# Recognition of Arenibacter dihydroorotase by a nanobody

The surface covered by this nanobody was a patchwork of strands, loops and helical segments, where exposed backbone groups and charged side chains lay among a few nonpolar ones. It belonged to dihydroorotase from Arenibacter, possibly to just one domain. Nothing here rests on binding measurements; every structure and outcome was predicted.

Target sequence: MKTVLTALYFFLGITLLQASTTTNELDDLEVGSVLMIGSPSANLYEHIEVPRMNFIIKKGGIPNYKTLFQSKVIVSKMEVMPDGSKVVHLKRQNGKRFFNSHSYIKARLKEAIDTEELVRL

Starting nanobody: QVQLQESGGGLVQAGGSLRLSCAASGSDLIGAELGWYRQAPGKQRELVAHSKGLRRLTYADSVKGRFTISRDNAKNTVYLQMNSLKPEDTAVYYCNALVRIGDYEPEDYWGQGTQVTVSS

Computed backbone of the complex, before any changes:
């Protein structure tokens, strides 16, 4: 019976899954998922697409990129590119704008997770 | 206010092992940068291990292969596993975290230190 065999496999798999929760990270991520911005992988974020300083200022914002660090964010949109890669829109969980100017920023999901520019909660 | 408290220091014989813990309160450590530093008598404080995430780890050359930094975000704790200890590892060990509170800029926070003494 499929249900009984699946349950048995789940008991054994549950023990391994609790030890290896990171193996499902990208498959579990969807619109509404909450993440945190970590450290940039270089001098600036490479896989989170930060707005240029002059564009932030033109919108009346404050271009302090350190304010991204440890911001809680929600995936508000997920786009699949022609090559199969995913780009996400991120909004601040608290509803405020990034830099007082941008309601969302974009990120390349796999690369941002792999480099820990985005981290799971 | 963020507070860091180290524990697990003590006296150990050369070749032995010790695990330091650093418990954080006042902020969670998810996404934070974490480090262990040490200061021997008469010497400047030096970096031992640094973590920008679970996988972006940096070690001083003198401890590579012997020491491991790790974190447990659920326990809000960072660890330093120290194996194959040598007398020259004798120092006060300090925990460090770069953390952002509210809308302020990130700041470094330090523990009070824990003594590690390695006898020959």
């Amino acid at each position: 019976m499929k249900t009984v065999l699946t349950a048995l496999y789940f008991f054994l798999g549950i023990t391994l899954l609790q030890a290896s929760t990171t193996t499902n990270e990208l498959d579990d991520l969807e619109v509404g998922s909450v993440l945190m911005i970590g450290s940039p992988s270089a001098n600036l974020y490479e896989h989170i697409e930060v707005p240029r300083m002059n564009f932030i200022i033109k919108k009346g914002g404050i271009p302090n990129y350190k304010t991204l660090f440890q911001s809680k964010v929600i995936v508000s949109k997920m786009e699949v590119m022609p090559d199969g890669s995913k780009v996400v829109h991120l909004k601040r969980q608290n509803g405020k704008r990034f830099f007082n100017s941008h309601s969302y920023i974009k990120a390349r999901l796999k690369e941002a997770i792999d480099t820990e520019e985005l981290v799971r909660l | 206010q963020v507070q860091l408290q180290e524990s697990g220091g003590g006296l150990v014989q050369a070749g032995g092992s010790l695990r330091l813990s650093c418990a954080a309160s006042g902020s969670d450590l998810i996404g934070a940068e974490l480090g262990w530093y040490r200061q021997a008598p008469g010497k400047q404080r030096e970096l031992v291990a640094h973590s920008k995430g679970l996988r972006r780890l940096t070690y001083a050359d003198s401890v590579k292969g012997r020491f491991t930094i790790s974190r447990d975000n659920a326990k809000n704790t960072v660890y330093l596993q120290m194996n194959s200890l040598k007398p020259e590892d004798t120092a006060v060990y300090y925990c460090n975290a770069l953390v952002r509170i509210g809308d302020y800029e990130p700041e470094d926070y330090w523990g009070q230190g824990t003594q590690v003494t390695v006898s020959s």

Numbering runs sequentially along each chain, without an antibody scheme, and residues are the binder's unless assigned to the target. Each mutant was made from the current lead, initially the starting nanobody, and compared with it.

## 1. G53→P and V99→N

With G53→P and V99→N, the binder was predicted to bind far less avidly. G53 in CDR2 had only grazed target E116, and V99 in CDR3 had brushed target F69 and Q70. The mutant could not be placed reliably. Proline may have strained the loop, or asparagine disturbed nonpolar packing.

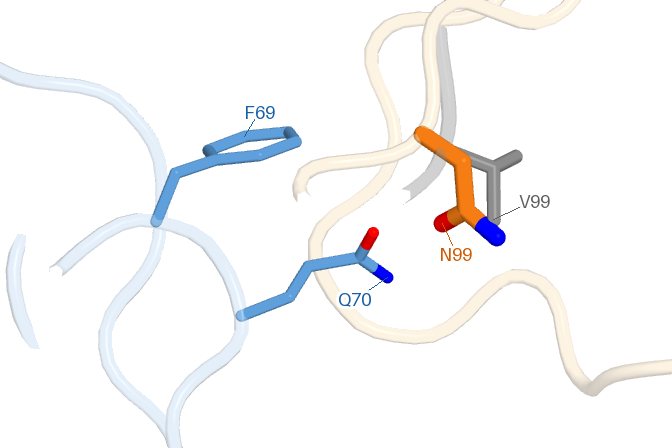
V99→N on the earlier pose near target F69 and Q70, with the old side chain gray, the new one orange and target residues blue. Here and below, any dashes link polar atoms that lie close in one sampled model; a bond that most other predictions lack is treated as absent in the text.

## 2. L54→N and R100→E

Swapping in L54→N and R100→E gave a much weaker predicted binder. Position 54 in CDR2 lost its backbone hydrogen bond to target E116. R100 in CDR3 had hydrogen-bonded to target T67, F69, Q70 and S71, whereas glutamate, in a different pose, met target F55, K59 and H102. The charge reversal plausibly removed an anchor, although it was not tested alone.

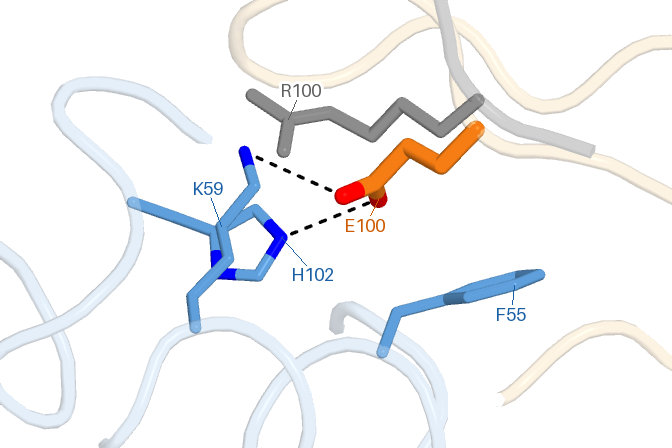
R100→E in the new pose, with target F55, K59 and H102.

## 3. G31→I and G53→Q

Carrying G31→I and G53→Q, the binder was computed to bind far worse than the current lead. G31 in CDR1 had skimmed several target residues, including M36, S39 and F69, while G53 lay beside target E116. No dependable pose emerged, perhaps because one or both sites lacked room for a side chain.

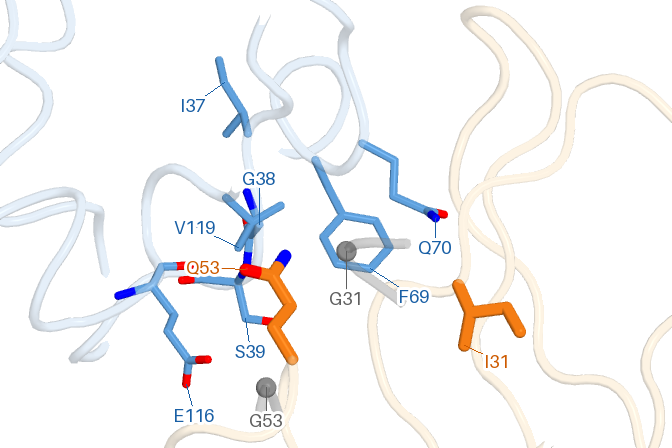
G31→I and G53→Q on the earlier pose, near target S39, F69, Q70 and E116.

## 4. D28→E and G31→L

With D28→E and G31→L, the binder was expected to bind less avidly. Position 28 in CDR1 still only brushed target Q70. Leucine settled against target M36 and V119, and R55 gained a salt bridge to target E116. These apparently favorable contacts did not explain the decline.

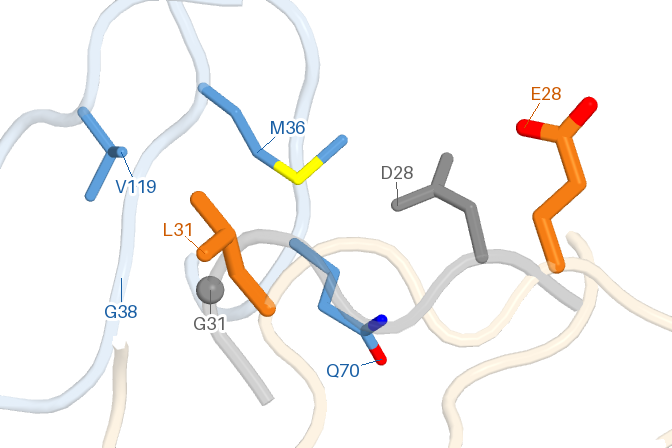
G31→L and D28→E, with target M36, G38, Q70 and V119.

## 5. A32→L and D103→E

Swapping in A32→L and D103→E left a far weaker binder in the model. A32 in CDR1 had lightly touched target F69 and Q70, and D103 in CDR3 had formed salt bridges with target R92 and K96. The mutant's placement was uncertain. Glutamate preserved the charge, so its extra length or leucine's bulk may have been responsible.

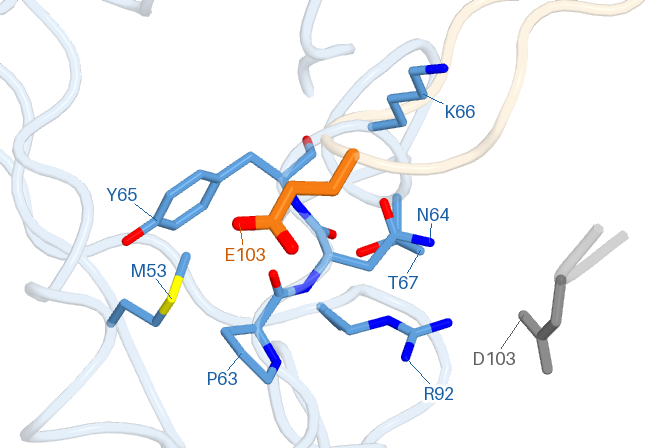
D103→E on the earlier pose, with target residues including K66, T67 and R92.

## 6. D108→N

Carrying D108→N, the binder was predicted to bind better, and it became the current lead. Neither residue at this CDR3 position made a lasting contact with the target. Removing a negative charge may have altered the loop's conformation or electrostatics, but the contacts offered no explanation.

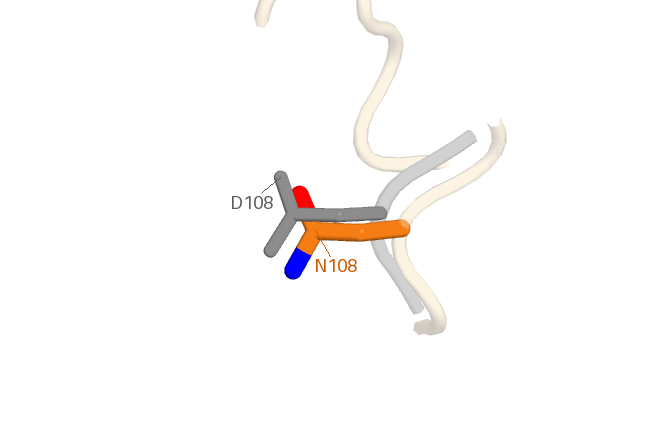
D108→N, with no target residue close enough to draw.

## 7. R55→S and D103→Y

With R55→S and D103→Y, modelled binding was far less avid. In CDR2, serine still hydrogen-bonded to target E116 but lost arginine's bond to the backbone of target D114. Tyrosine traded the salt bridges to target R92 and K96 for contact with target N94, and R100 stopped resting against target F69. The new neutral contacts apparently could not replace those of the charged side chains.

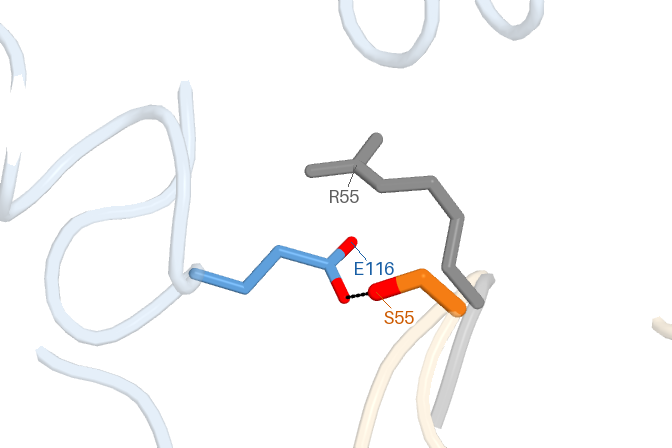
R55→S in the new pose, with target E116.

## 8. L29→I and R56→Y

Swapping in L29→I and R56→Y produced a much weaker computed binder. Position 29 in CDR1 lost its faint contact with target Q70, and D28 lost its backbone bond to that residue. R56 in CDR2 had hydrogen-bonded to the target backbone at S39 and P40, whereas tyrosine leaned on target T115. Although K52 picked up a bond to target P40, arginine's ability to donate to several carbonyls may have been missed.

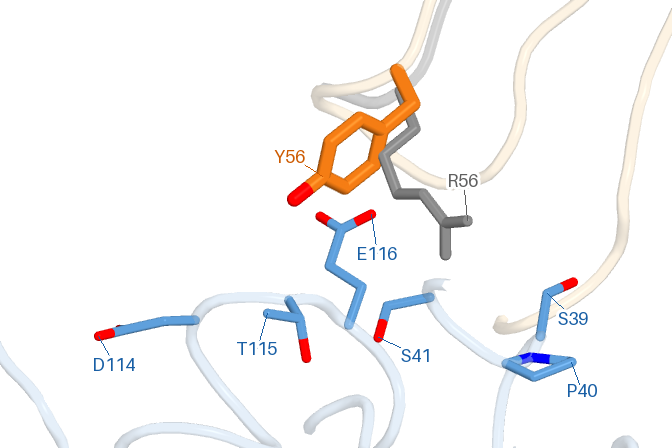
R56→Y, with target S39, P40, S41 and D114 to E116.

## 9. L98→G and D103→E

Carrying L98→G and D103→E, the binder was expected to bind far worse than the current lead. L98 in CDR3 had lain against the ring of target F69, a nonpolar contact that glycine could hardly supply. No convincing pose was found. Lengthening D103 may also have upset its pairing with target R92 and K96, but that edit again came with another.

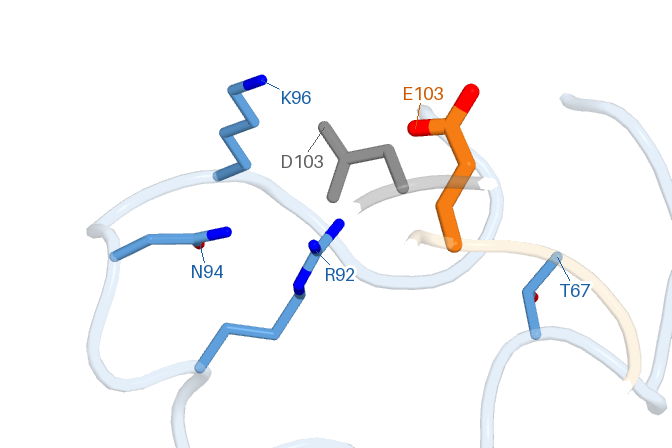
D103→E on the earlier pose, with target T67, R92, N94 and K96.

## 10. G31→K and G53→R

With G31→K and G53→R, the binder was predicted to hold the target far less avidly. Long cations replaced glycines that had sat close to target M36 and E116, respectively, and the binding geometry became uncertain. Any attraction to target E116 was presumably outweighed by crowding or lost backbone freedom.

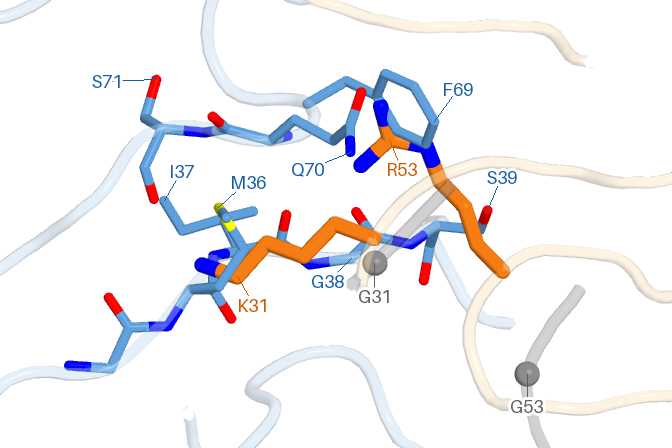
G31→K and G53→R on the earlier pose, near target M36, S39, F69 and Q70.

## 11. E105→L and P106→V

Swapping in E105→L and P106→V made the modelled binder far weaker. In CDR3, E105 had hydrogen-bonded to target N64, and P106 had nestled against target K66 and F69. In the altered pose, leucine had no stable partner and valine met target M53 and Y65. Losing either the polar group or proline's rigidity could have dislodged the loop.

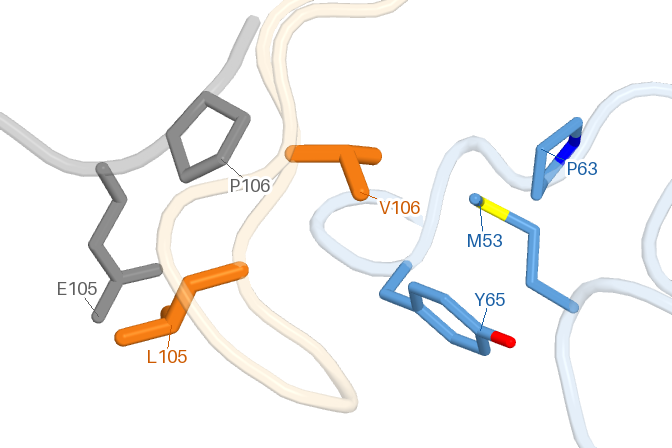
P106→V and E105→L in the new pose, with target M53, P63 and Y65.

## 12. D28→N

Carrying D28→N, the binder was computed to bind far worse than the current lead. D28 had bonded to target Q70 through backbone atoms, which asparagine also possesses, yet the mutant had no trustworthy pose. The contacts did not account for so large an effect.

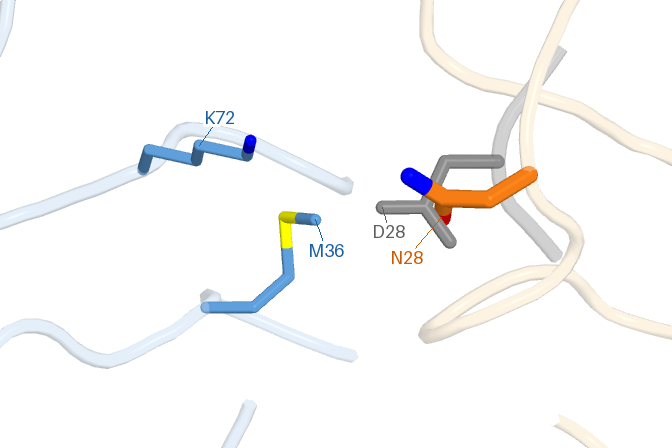
D28→N on the earlier pose, with target M36 and K72.

## 13. Y104→G and E105→D

With Y104→G and E105→D, the binder was expected to bind more avidly, and both edits joined D108→N in the current lead. Position 104 in CDR3 had no persistent target contact before or after, and aspartate kept the hydrogen bond to target N64. Glycine may have eased the turn, or the shorter acid may have held that bond with less motion.

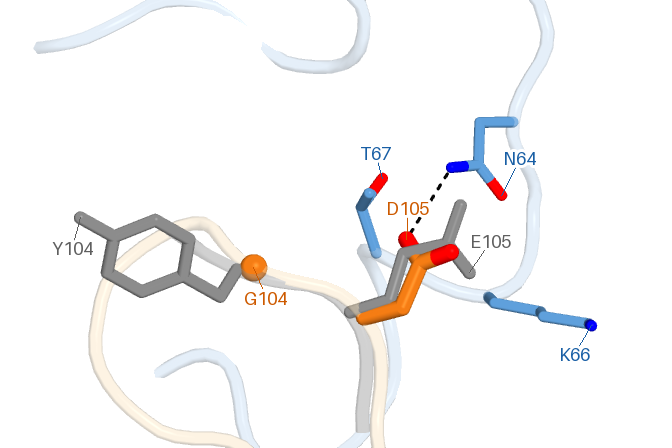
E105→D and Y104→G, with target N64, K66 and T67.

## 14. D28→N and L29→I

Swapping in D28→N and L29→I yielded a stronger predicted binder, which became the current lead. N28 kept the backbone bond to target Q70, and I29 grazed that residue as leucine had, so the contacts left the gain unexplained. Both edits had appeared in much poorer mutants, D28→N on its own. Its effect therefore seemed to depend on the neighboring isoleucine, the revised CDR3, or both.

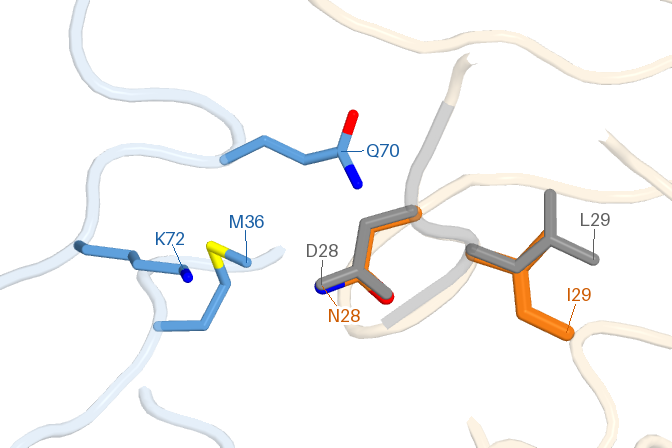
D28→N and L29→I, with target M36, Q70 and K72.

## 15. G31→F and K52→L

Carrying G31→F and K52→L, the binder bound far worse in the model than the current lead. G31 had lain close along target M36 to S39, and K52 in CDR2 had rested on target S39. No reliable pose remained. A ring at position 31 probably fitted poorly, though losing the lysine may also have mattered.

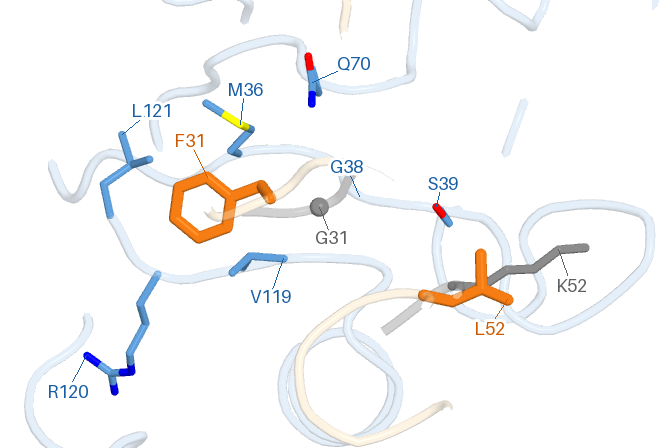
G31→F and K52→L, near target M36, S39, Q70 and V119.

## 16. I30→F and D103→P

With I30→F and D103→P, computed binding was much less avid. In CDR1, phenylalanine kept isoleucine's contacts with target M36 and L121 and added target V119, but the backbone bond to target Q70 disappeared. The pose changed, placing proline against target L44 and Y65. Extra nonpolar contact apparently did not compensate for that bond and the salt bridges of D103.

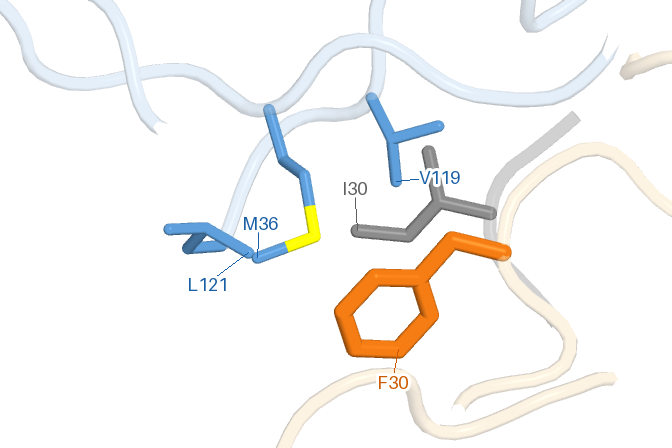
I30→F in the new pose, with target M36, V119 and L121.

## 17. I30→Q and L54→R

Swapping in I30→Q and L54→R resulted in a far weaker predicted binder. Glutamine kept the contacts with target Q70 and L121 and bonded to the backbone of target R120, but no longer covered target M36. Arginine retained the backbone bond to target E116 without adding a salt bridge. Placing a polar amide on a nonpolar patch was one plausible cost.

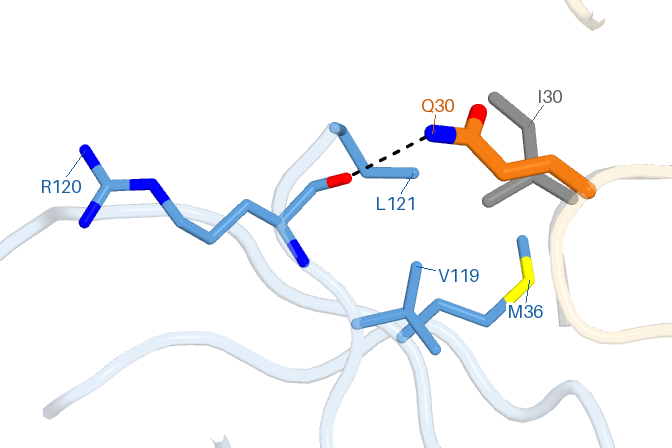
I30→Q, with target M36, V119, R120 and L121.

## The resulting design and its interface

The best design was mutant 14, which carried D28→N, L29→I, Y104→G, E105→D and D108→N and was predicted to bind far better than the starting nanobody.

Final sequence: QVQLQESGGGLVQAGGSLRLSCAASGSNIIGAELGWYRQAPGKQRELVAHSKGLRRLTYADSVKGRFTISRDNAKNTVYLQMNSLKPEDTAVYYCNALVRIGDGDPENYWGQGTQVTVSS

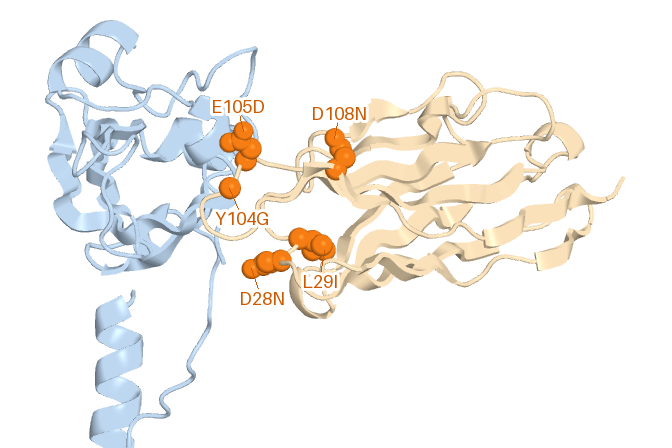
The whole final complex, with the target pale blue, the binder pale orange and side chains that differ from the start as orange spheres.

The predictions favored nonpolar side chains at two sites: I30 against target M36 and L121, and L98 and P106 against target F69. Around them, R55, R56 and R100 donated hydrogen bonds to the target backbone, D103 paired with target R92 and K96, and the acids E33 and D105 bonded to target S39 and N64, respectively. Backbone bonds to target Q70 and E116 added to this network. Because most edits came in pairs, the importance of each position remained an inference.

The models disfavored mutants that enlarged G31 or G53, replaced the contacting arginines or D103, or made I30 aromatic or polar, even when new contacts appeared. They favored keeping the existing contacts while adjusting nearby loop residues, with each edit judged in the sequence that would carry it.